# Shaping a minibinder against L-rhamnose mutarotase

An aspartate sits on a loop of L-rhamnose mutarotase from Actinomycetes, offering a binder both a negative charge and a place to hydrogen-bond. A glutamate lies close by, and further along the chain comes a stretch of leucines and accessible backbone. Our 93-residue helical minibinder is modelled across this site. All structures and binding changes here are computed predictions, not experimental observations.

Target sequence: MQRVCFQLQVRPERLEEYTARHRAVWPEMLQALKRSGWRNYSLFLRGDGLLIGYMEVDSIAAAQAAMDAEPINAAWQEQMGEFFIDLEGARPDTGFLQLHEVFHLEDQLATVERSAAQTPQNHPTPQNHQTPQN

Starting binder: DREFYRELNAGAIAEIRRQHRPELRRFQRRLRRARSAEEAYDAVRRFFRALRARGLDSAQANHMRQNFLQLARNARSGAEVRRVREYILEMLA

Backbone model:
């Protein structure tokens, strides 16, 4: 599983229209996103047009390729492309800027728990593993 | 950060170095001379348009273009413009 966070810039004069277009996304487009493996997918819009997207996929390359194979996607991306700056003709679903993940709590908690399980001394809370006290 | 994007766009970077060196060298010259965010932005736009005309229109190239355009657009000072130029030049060096 891969976490993907991305950004795009919505044209400031088109913000209200952009928001309105996402109130009820085309049902066929919703199904295309689901089939293509775009899970837990949200878009967040700042008042100056910064758009932040977050999703979870098995692989971003595979998810983008699957979306490219969906017939409805070409129509949707053509309509959405007009809202963004700096795409230079690229589609929004492949032209967005991916952001570098610098922290994930659960990953670090898992690392801490593995380290605690391997330390040979009394822990306050080893539950389902043996502490190497021997 | 630089290593994340270099890795993400490695295929496009390799193709630019191998197949598009004249375009790359012209871009590097233009970018070194850029004094403003607008000049840096324009240099990036021209570069990727030239690459697209020569057949490089991949997801990695589009991603790299978006990254460089956003960096240039968001530079607010002469110092930030210089940092953006240096970052881009090192990415493609």
């Amino acid at each position: 599983m891969q976490r993907v966070c991305f950004q795009l810039q919505v044209r400031p004069e088109r913000l209200e229209e952009y928001t309105a277009r996402h109130r009820a996304v085309w049902p066929e487009m919703l199904q295309a996103l689901k089939r293509s493996g775009w899970r837990n997918y949200s878009l967040f819009l700042r008042g100056d047009g910064l758009l932040i997207g977050y999703m979870e996929v098995d692989s971003i390359a595979a998810a983008q390729a699957a979306m490219d194979a969906e017939p409805i996607n070409a129509a949707w991306q053509e309509q959405m492309g007009e809202f963004f700056i700096d795409l230079e003709g690229a589609r929004p679903d492949t032209g967005f800027l991916q952001l570098h993940e610098v922290f994930h709590l659960e990953d670090q908690l898992a690392t801490v728990e593995r380290s605690a399980a391997q330390t040979p001394q009394n822990h306050p809370t080893p539950q389902n593993h043996q502490t190497p006290q021997n | 950060d630089r290593e994340f994007y270099r890795e993400l766009n490695a295929g496009a970077i390799a193709e630019i170095r191998r197949q598009h060196r004249p375009e790359l060298r012209r871009f590097q010259r233009r970018l070194r001379r850029a004094r403003s965010a607008e000049e840096a932005y324009d240099a990036v736009r021209r570069f990727f348009r030239a690459l697209r005309a020569r057949g490089l229109d991949s997801a990695q190239a589009n991603h790299m273009r978006q990254n460089f355009l956003q960096l240039a657009r968001n530079a607010r000072s002469g110092a930030e413009v210089r940092r953006v130029r240096e970052y881009i030049l090192e990415m493609l060096a």

The aspartate is target D86, met by binder Y41, Q66, L69 and R73, while binder R45, R49, R52 and R65 gather around target E88. The binder's first and fourth helices cover target L97 through H100. Each variant makes substitutions in the working design, the best binder so far, and is compared with it.

1. Would D1N with F4L hurt how this binder sticks to the target? Yes, it's predicted to hurt badly. Binder D1 only grazes target H100, but F4, on the first helix, rests against target L99 and H100. The variant cannot be placed reliably on the target. Losing the ring is the likelier cause, though the pair isn't separated.

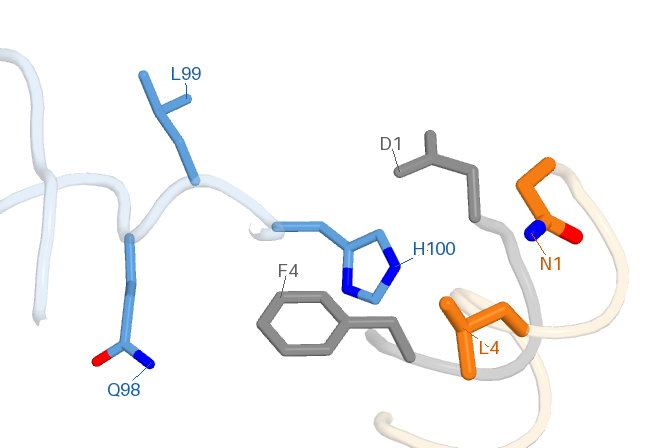
F4L and D1N near target Q98, L99 and H100, with old side chains gray, new ones orange and target residues blue. The close-ups each come from a single predicted structure, whose polar contacts are dashed; the text counts only contacts that most of the models share.

2. What is the expected affinity change for the P22R and R35D variant? None to speak of. Binder position 22 lies on the second helix and 35 in a loop, and neither keeps in contact with the target before or after. The starting binder remains the working design.

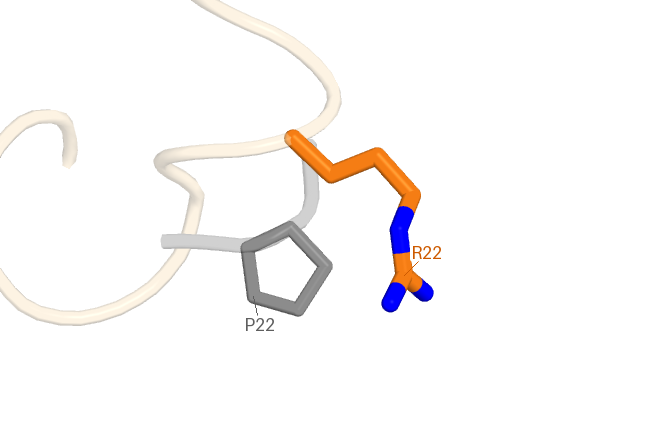
P22R, with no target residue close enough to draw.

3. What do D1Q and H63I do to the binder's affinity? They lower it sharply in the prediction, leaving no dependable binding mode. Binder H63, on the fourth helix, touches target L97 and Q98 and hydrogen-bonds to the Q98 backbone. Isoleucine's side chain cannot make that bond, which probably matters more than changing the peripheral D1.

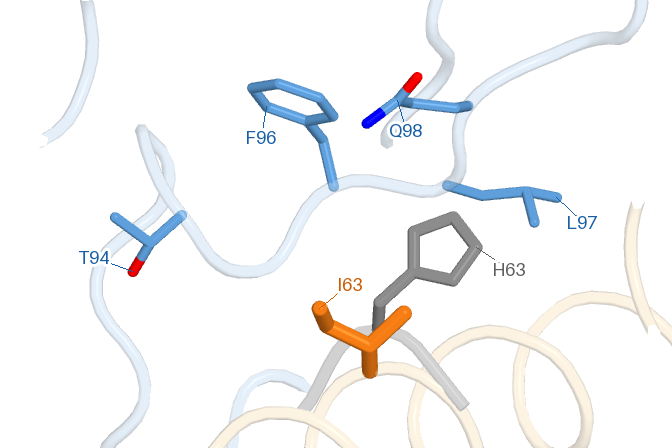
H63I beside target T94, F96, L97 and Q98.

4. Would L8F with R52L hurt binding? Yes, a large loss is predicted, with no clear docked arrangement. Binder L8 sits against target Q98, and R52, on the third helix, hydrogen-bonds to the backbone of target E88. Phenylalanine may crowd the first spot, while leucine cannot replace the bond at the second.

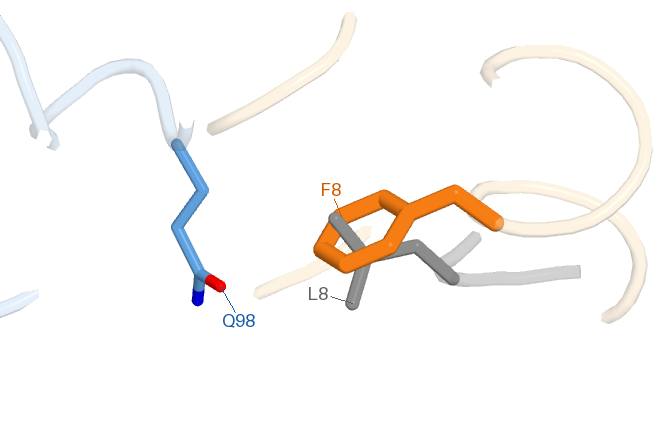
Binder L8F next to target Q98.

5. What affinity change is expected for Q70N? Essentially none. The shorter amide on the fourth helix keeps the hydrogen bond to target Q7 and adds contact with L97. Elsewhere, bonds to the target's D86 backbone appear while some contacts with E88 and Q98 disappear, perhaps an even trade. The working design keeps Q70.

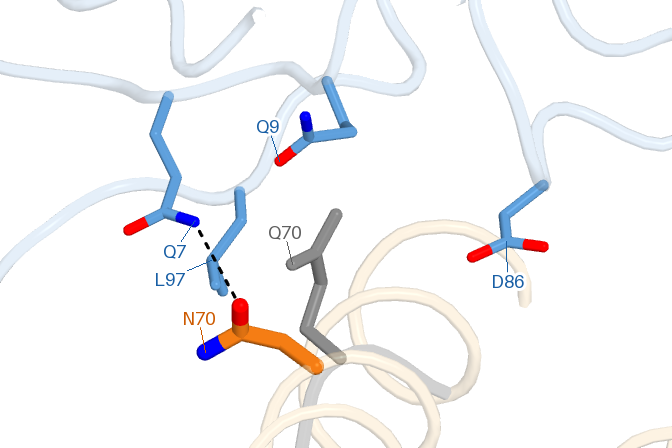
Q70N among target Q7, Q9, D86 and L97.

6. What do F4Y and N67H do to affinity? They raise it, according to the prediction. Binder Y4 lies against target L99 and H100 as phenylalanine did, and H67 takes over asparagine's contact with target L97. The partners are unchanged, so the contacts don't explain the gain or say which substitution earns it. Both join the working design.

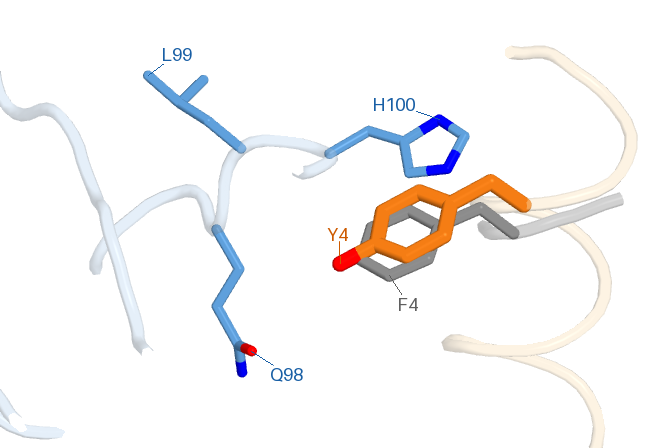
F4Y beside target Q98, L99 and H100.

7. Would R45N with R49K weaken the binder's grip? Yes, it's predicted to. Both arginines reach from the third helix to form salt bridges with target E88, and neither replacement holds a lasting contact. Lysine keeps the charge, so reach or geometry may matter too. Binder R65 picks up a bridge to E88, apparently not enough to compensate. The arginines stay.

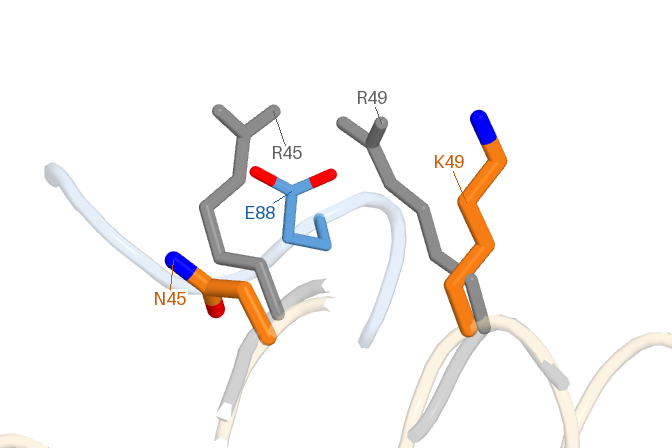
R45N and R49K near target E88.

8. What is the expected affinity change for Y4R with L69K? A large decrease, and the binder's placement becomes uncertain. Binder Y4 covers target L99 and H100, while L69 leans on target D86. Lysine near an aspartate sounds attractive, but the pair trades a ring and a compact hydrophobic group for flexible charges that may pack poorly.

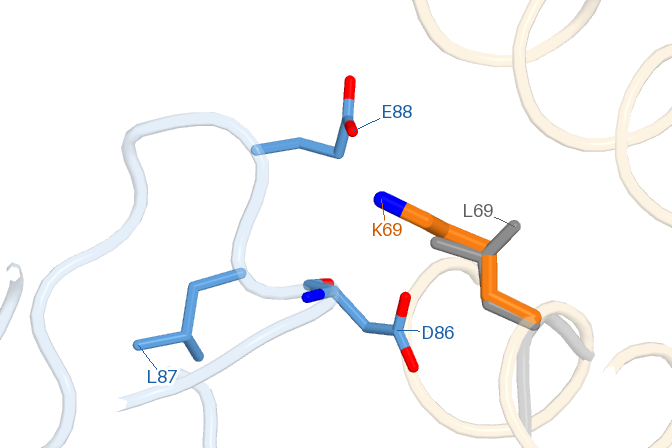
L69K near target D86, L87 and E88, with the variant laid onto the working design's pose.

9. What do Y4L and Y41F do to affinity? They lower the computed affinity steeply, and no convincing complex emerges. Leucine removes the ring facing target L99 and H100. Phenylalanine at binder position 41, on the third helix, lacks the hydroxyl that bonds to target D86. Either loss could be responsible.

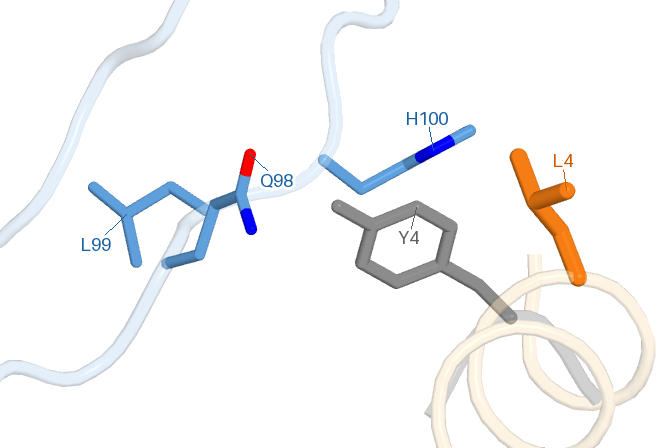
Y4L beside target Q98, L99 and H100.

10. Would Y4N with L69R hurt binding? Yes, severely, in the model, which finds no trustworthy fit. Arginine could in principle pair with target D86, where binder L69 rests. Any such benefit fails to rescue a variant that also puts a small amide in place of the ring against target L99 and H100.

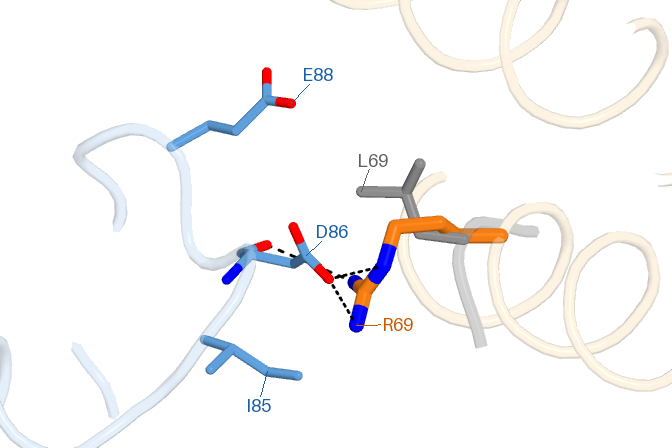
L69R near target I85, D86 and E88.

11. What affinity change is expected for Y4G with L8K? A steep drop, with no settled position on the target. Both substitutions alter the first helix where it meets target Q98 through H100. Glycine removes a side chain and may loosen the helix, while lysine puts a charge where leucine packed.

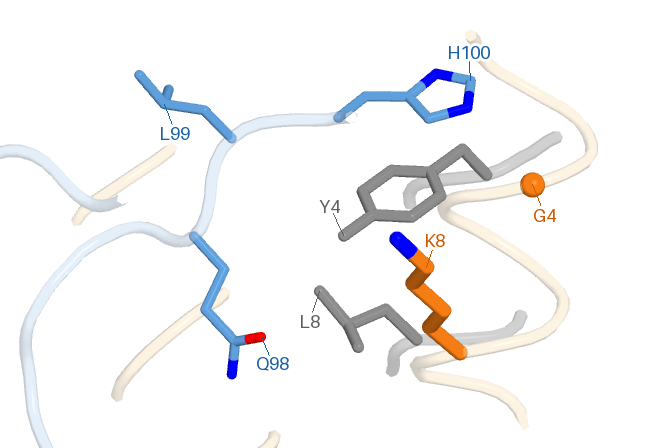
Y4G and L8K overlaid on the working design's pose, near target Q98, L99 and H100.

12. What do Y4N and H67F do to affinity? They cut it heavily in the prediction. Phenylalanine seems a reasonable partner for target L97, which binder H67 touches, but the complex is too uncertain to show such a contact. Losing the ring at binder position 4 is again the likelier problem.

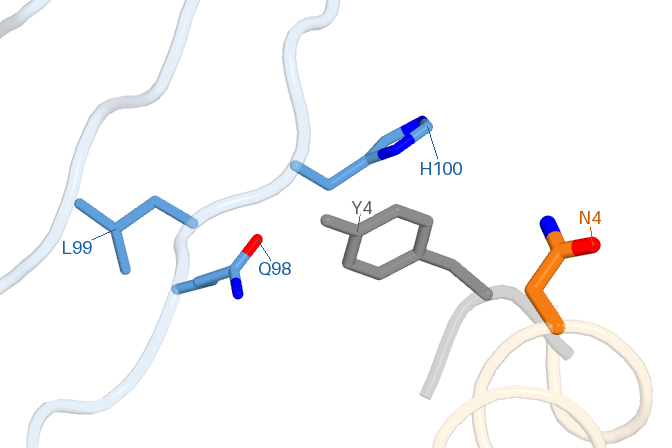
Y4N, from the variant with H67F, beside target Q98, L99 and H100.

13. Would Y4N with L69A hurt how the binder sticks? Yes, it's predicted to hurt greatly, leaving no reliable placement. Both side chains shrink, offering less surface to target L99, H100 and D86. Every substitution at binder L69 has come with loss of the Y4 ring, so the leucine's own importance remains unclear.

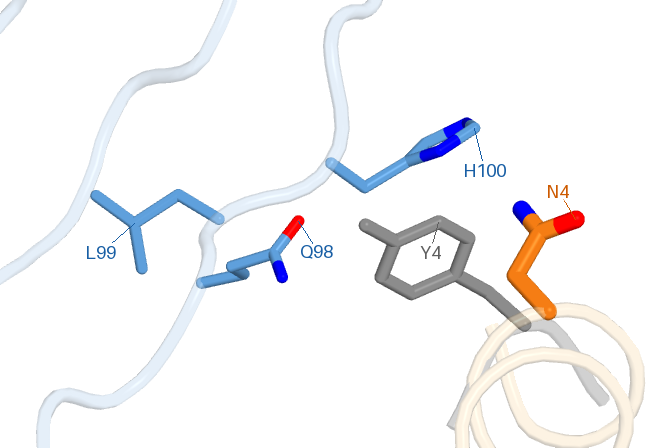
Y4N, from the variant with L69A, beside target Q98, L99 and H100.

14. What is the expected affinity change for H63L with R73W? A large decrease, without a well-defined complex. Leucine cannot reproduce binder H63's hydrogen bond to the target's Q98 backbone. Binder R73 touches target I85 and forms a salt bridge with D86, which neutral tryptophan cannot supply. Both polar losses plausibly contribute.

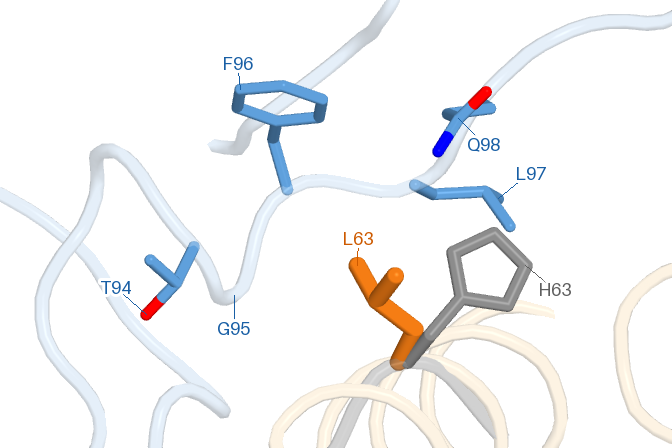
H63L overlaid on the working design's pose, near target T94 through Q98.

15. What do N9L and Y41F do to affinity? They lower it sharply in the model, and the docking becomes unreliable. Binder N9 has no persistent target contact, so suspicion falls on the missing hydroxyl that linked Y41 to target D86. Binder Y4 is intact this time, strengthening that inference, though N9L could act indirectly.

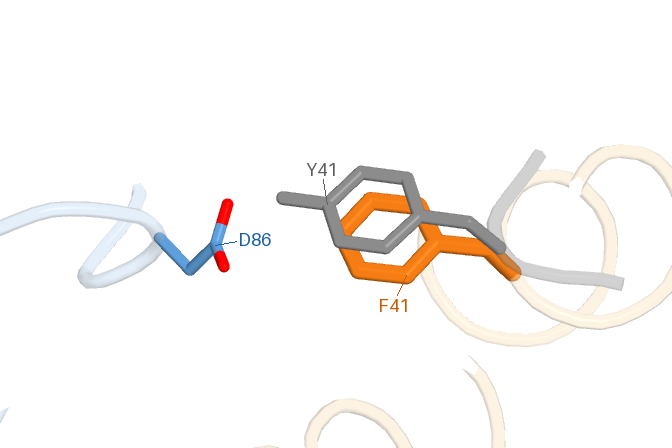
Y41F next to target D86.

16. Would Q66H hurt binding? No, it's actually predicted to help. On the fourth helix, binder Q66 touches only target D86 in the working design. Histidine keeps that contact, reaches target L87, F96 and L97, and hydrogen-bonds to the G95 backbone. A polar ring seems to suit this mix of greasy side chains and available backbone. Q66H is carried forward.

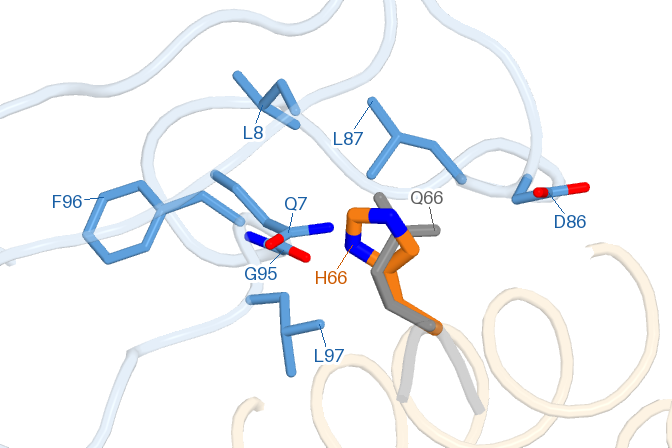
Q66H among target D86, L87, G95, F96 and L97.

17. What affinity change is expected for R52N with N62I? A big decrease, with no credible bound arrangement. Binder R52 only brushes target E88 at this stage, while N62, on the fourth helix, sits against target A90. Branched, nonpolar isoleucine may fit poorly beside that loop, although losing a positive charge near E88 could also count.

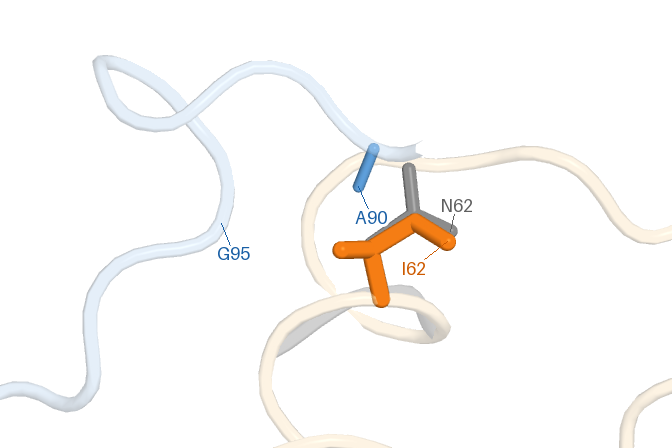
N62I overlaid on the working design's pose, near target A90 and G95.

18. What do H63N and Q70N do to affinity? They raise the predicted affinity. Binder N63 gives up histidine's packing but preserves the bond to the target's Q98 backbone. Position 70 swaps a hydrogen bond, by now to target D86, for contact with L97. Binder Y4 gains a bond to the target's L99 backbone and Y5 regains L97, while H66 leaves target D86 and L87. Q70N alone was neutral in an earlier setting, so the gain may reflect H63N or the combination. Both enter the working design.

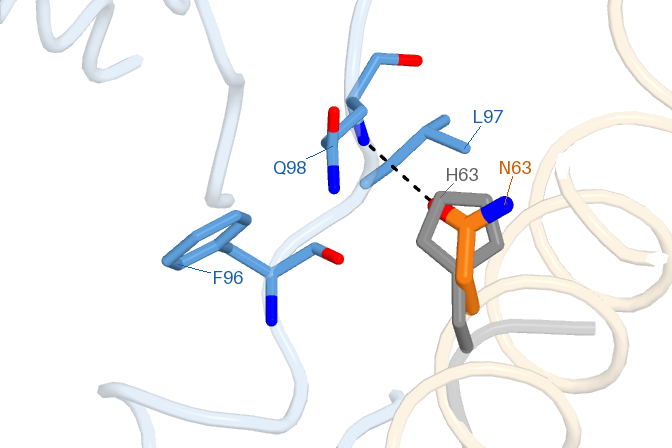
H63N beside target F96, L97 and Q98.

19. Would Y4N with Y5I hurt binding? Yes, a major loss is predicted, and the binder finds no definite seat. Together these first-helix tyrosines cover target L97, L99 and H100 and bond to the backbone of Q98 and L99. The smaller replacements probably cannot span that surface, and the tyrosines stay.

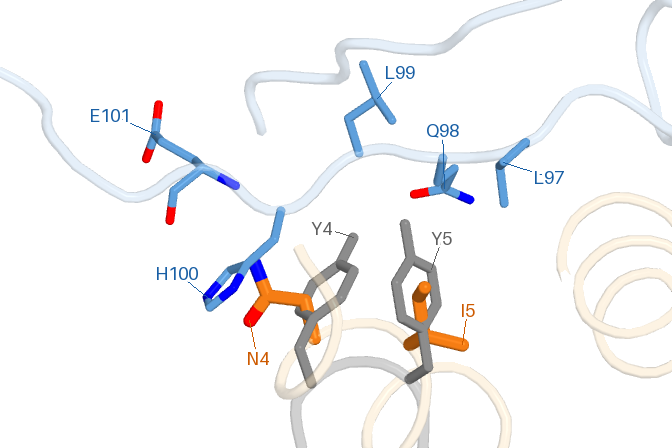
Y4N and Y5I overlaid on the working design's pose, near target L97 through E101.

The best design overall is variant 18, carrying F4Y, H63N, Q66H, N67H and Q70N. It is predicted to bind far better than the starting binder, and its interface is modelled with confidence.

Final binder: DREYYRELNAGAIAEIRRQHRPELRRFQRRLRRARSAEEAYDAVRRFFRALRARGLDSAQANNMRHHFLNLARNARSGAEVRRVREYILEMLA

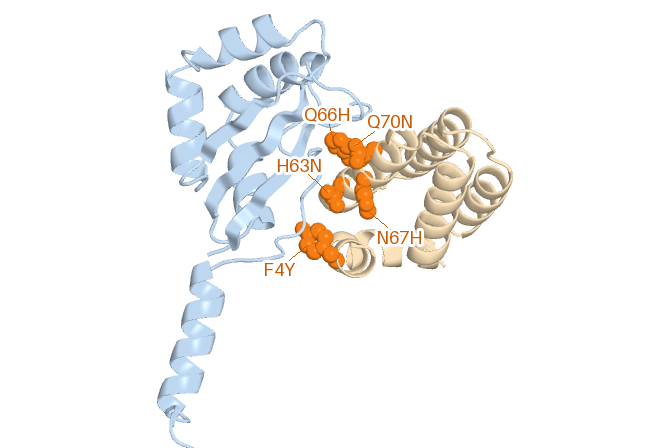
The final complex, with the target pale blue, the binder pale orange and side chains that differ from the start as orange spheres.

So what does this target want? Along target G95 through H100, the predictions favor rings for packing and polar groups that bond to backbone. That means an aromatic residue at binder position 4, alongside Y5 and L8, and histidine at 66, the only gain traced to a single substitution. Position 63 appears to need a hydrogen-bonding side chain such as asparagine or histidine, while binder H67 and N70 rest against target L97.

Around target D86 and E88, the predictions favor keeping the binder's Y41 hydroxyl and its arginines, notably 45, 49 and 73, with L69 and N62 packing along the same loop. They argue against removing the ring at 4, placing a purely hydrophobic side chain at 63, or stripping the acidic loop of its polar partners. Those warnings come from paired substitutions, so they are firmest where the same loss recurs in different company.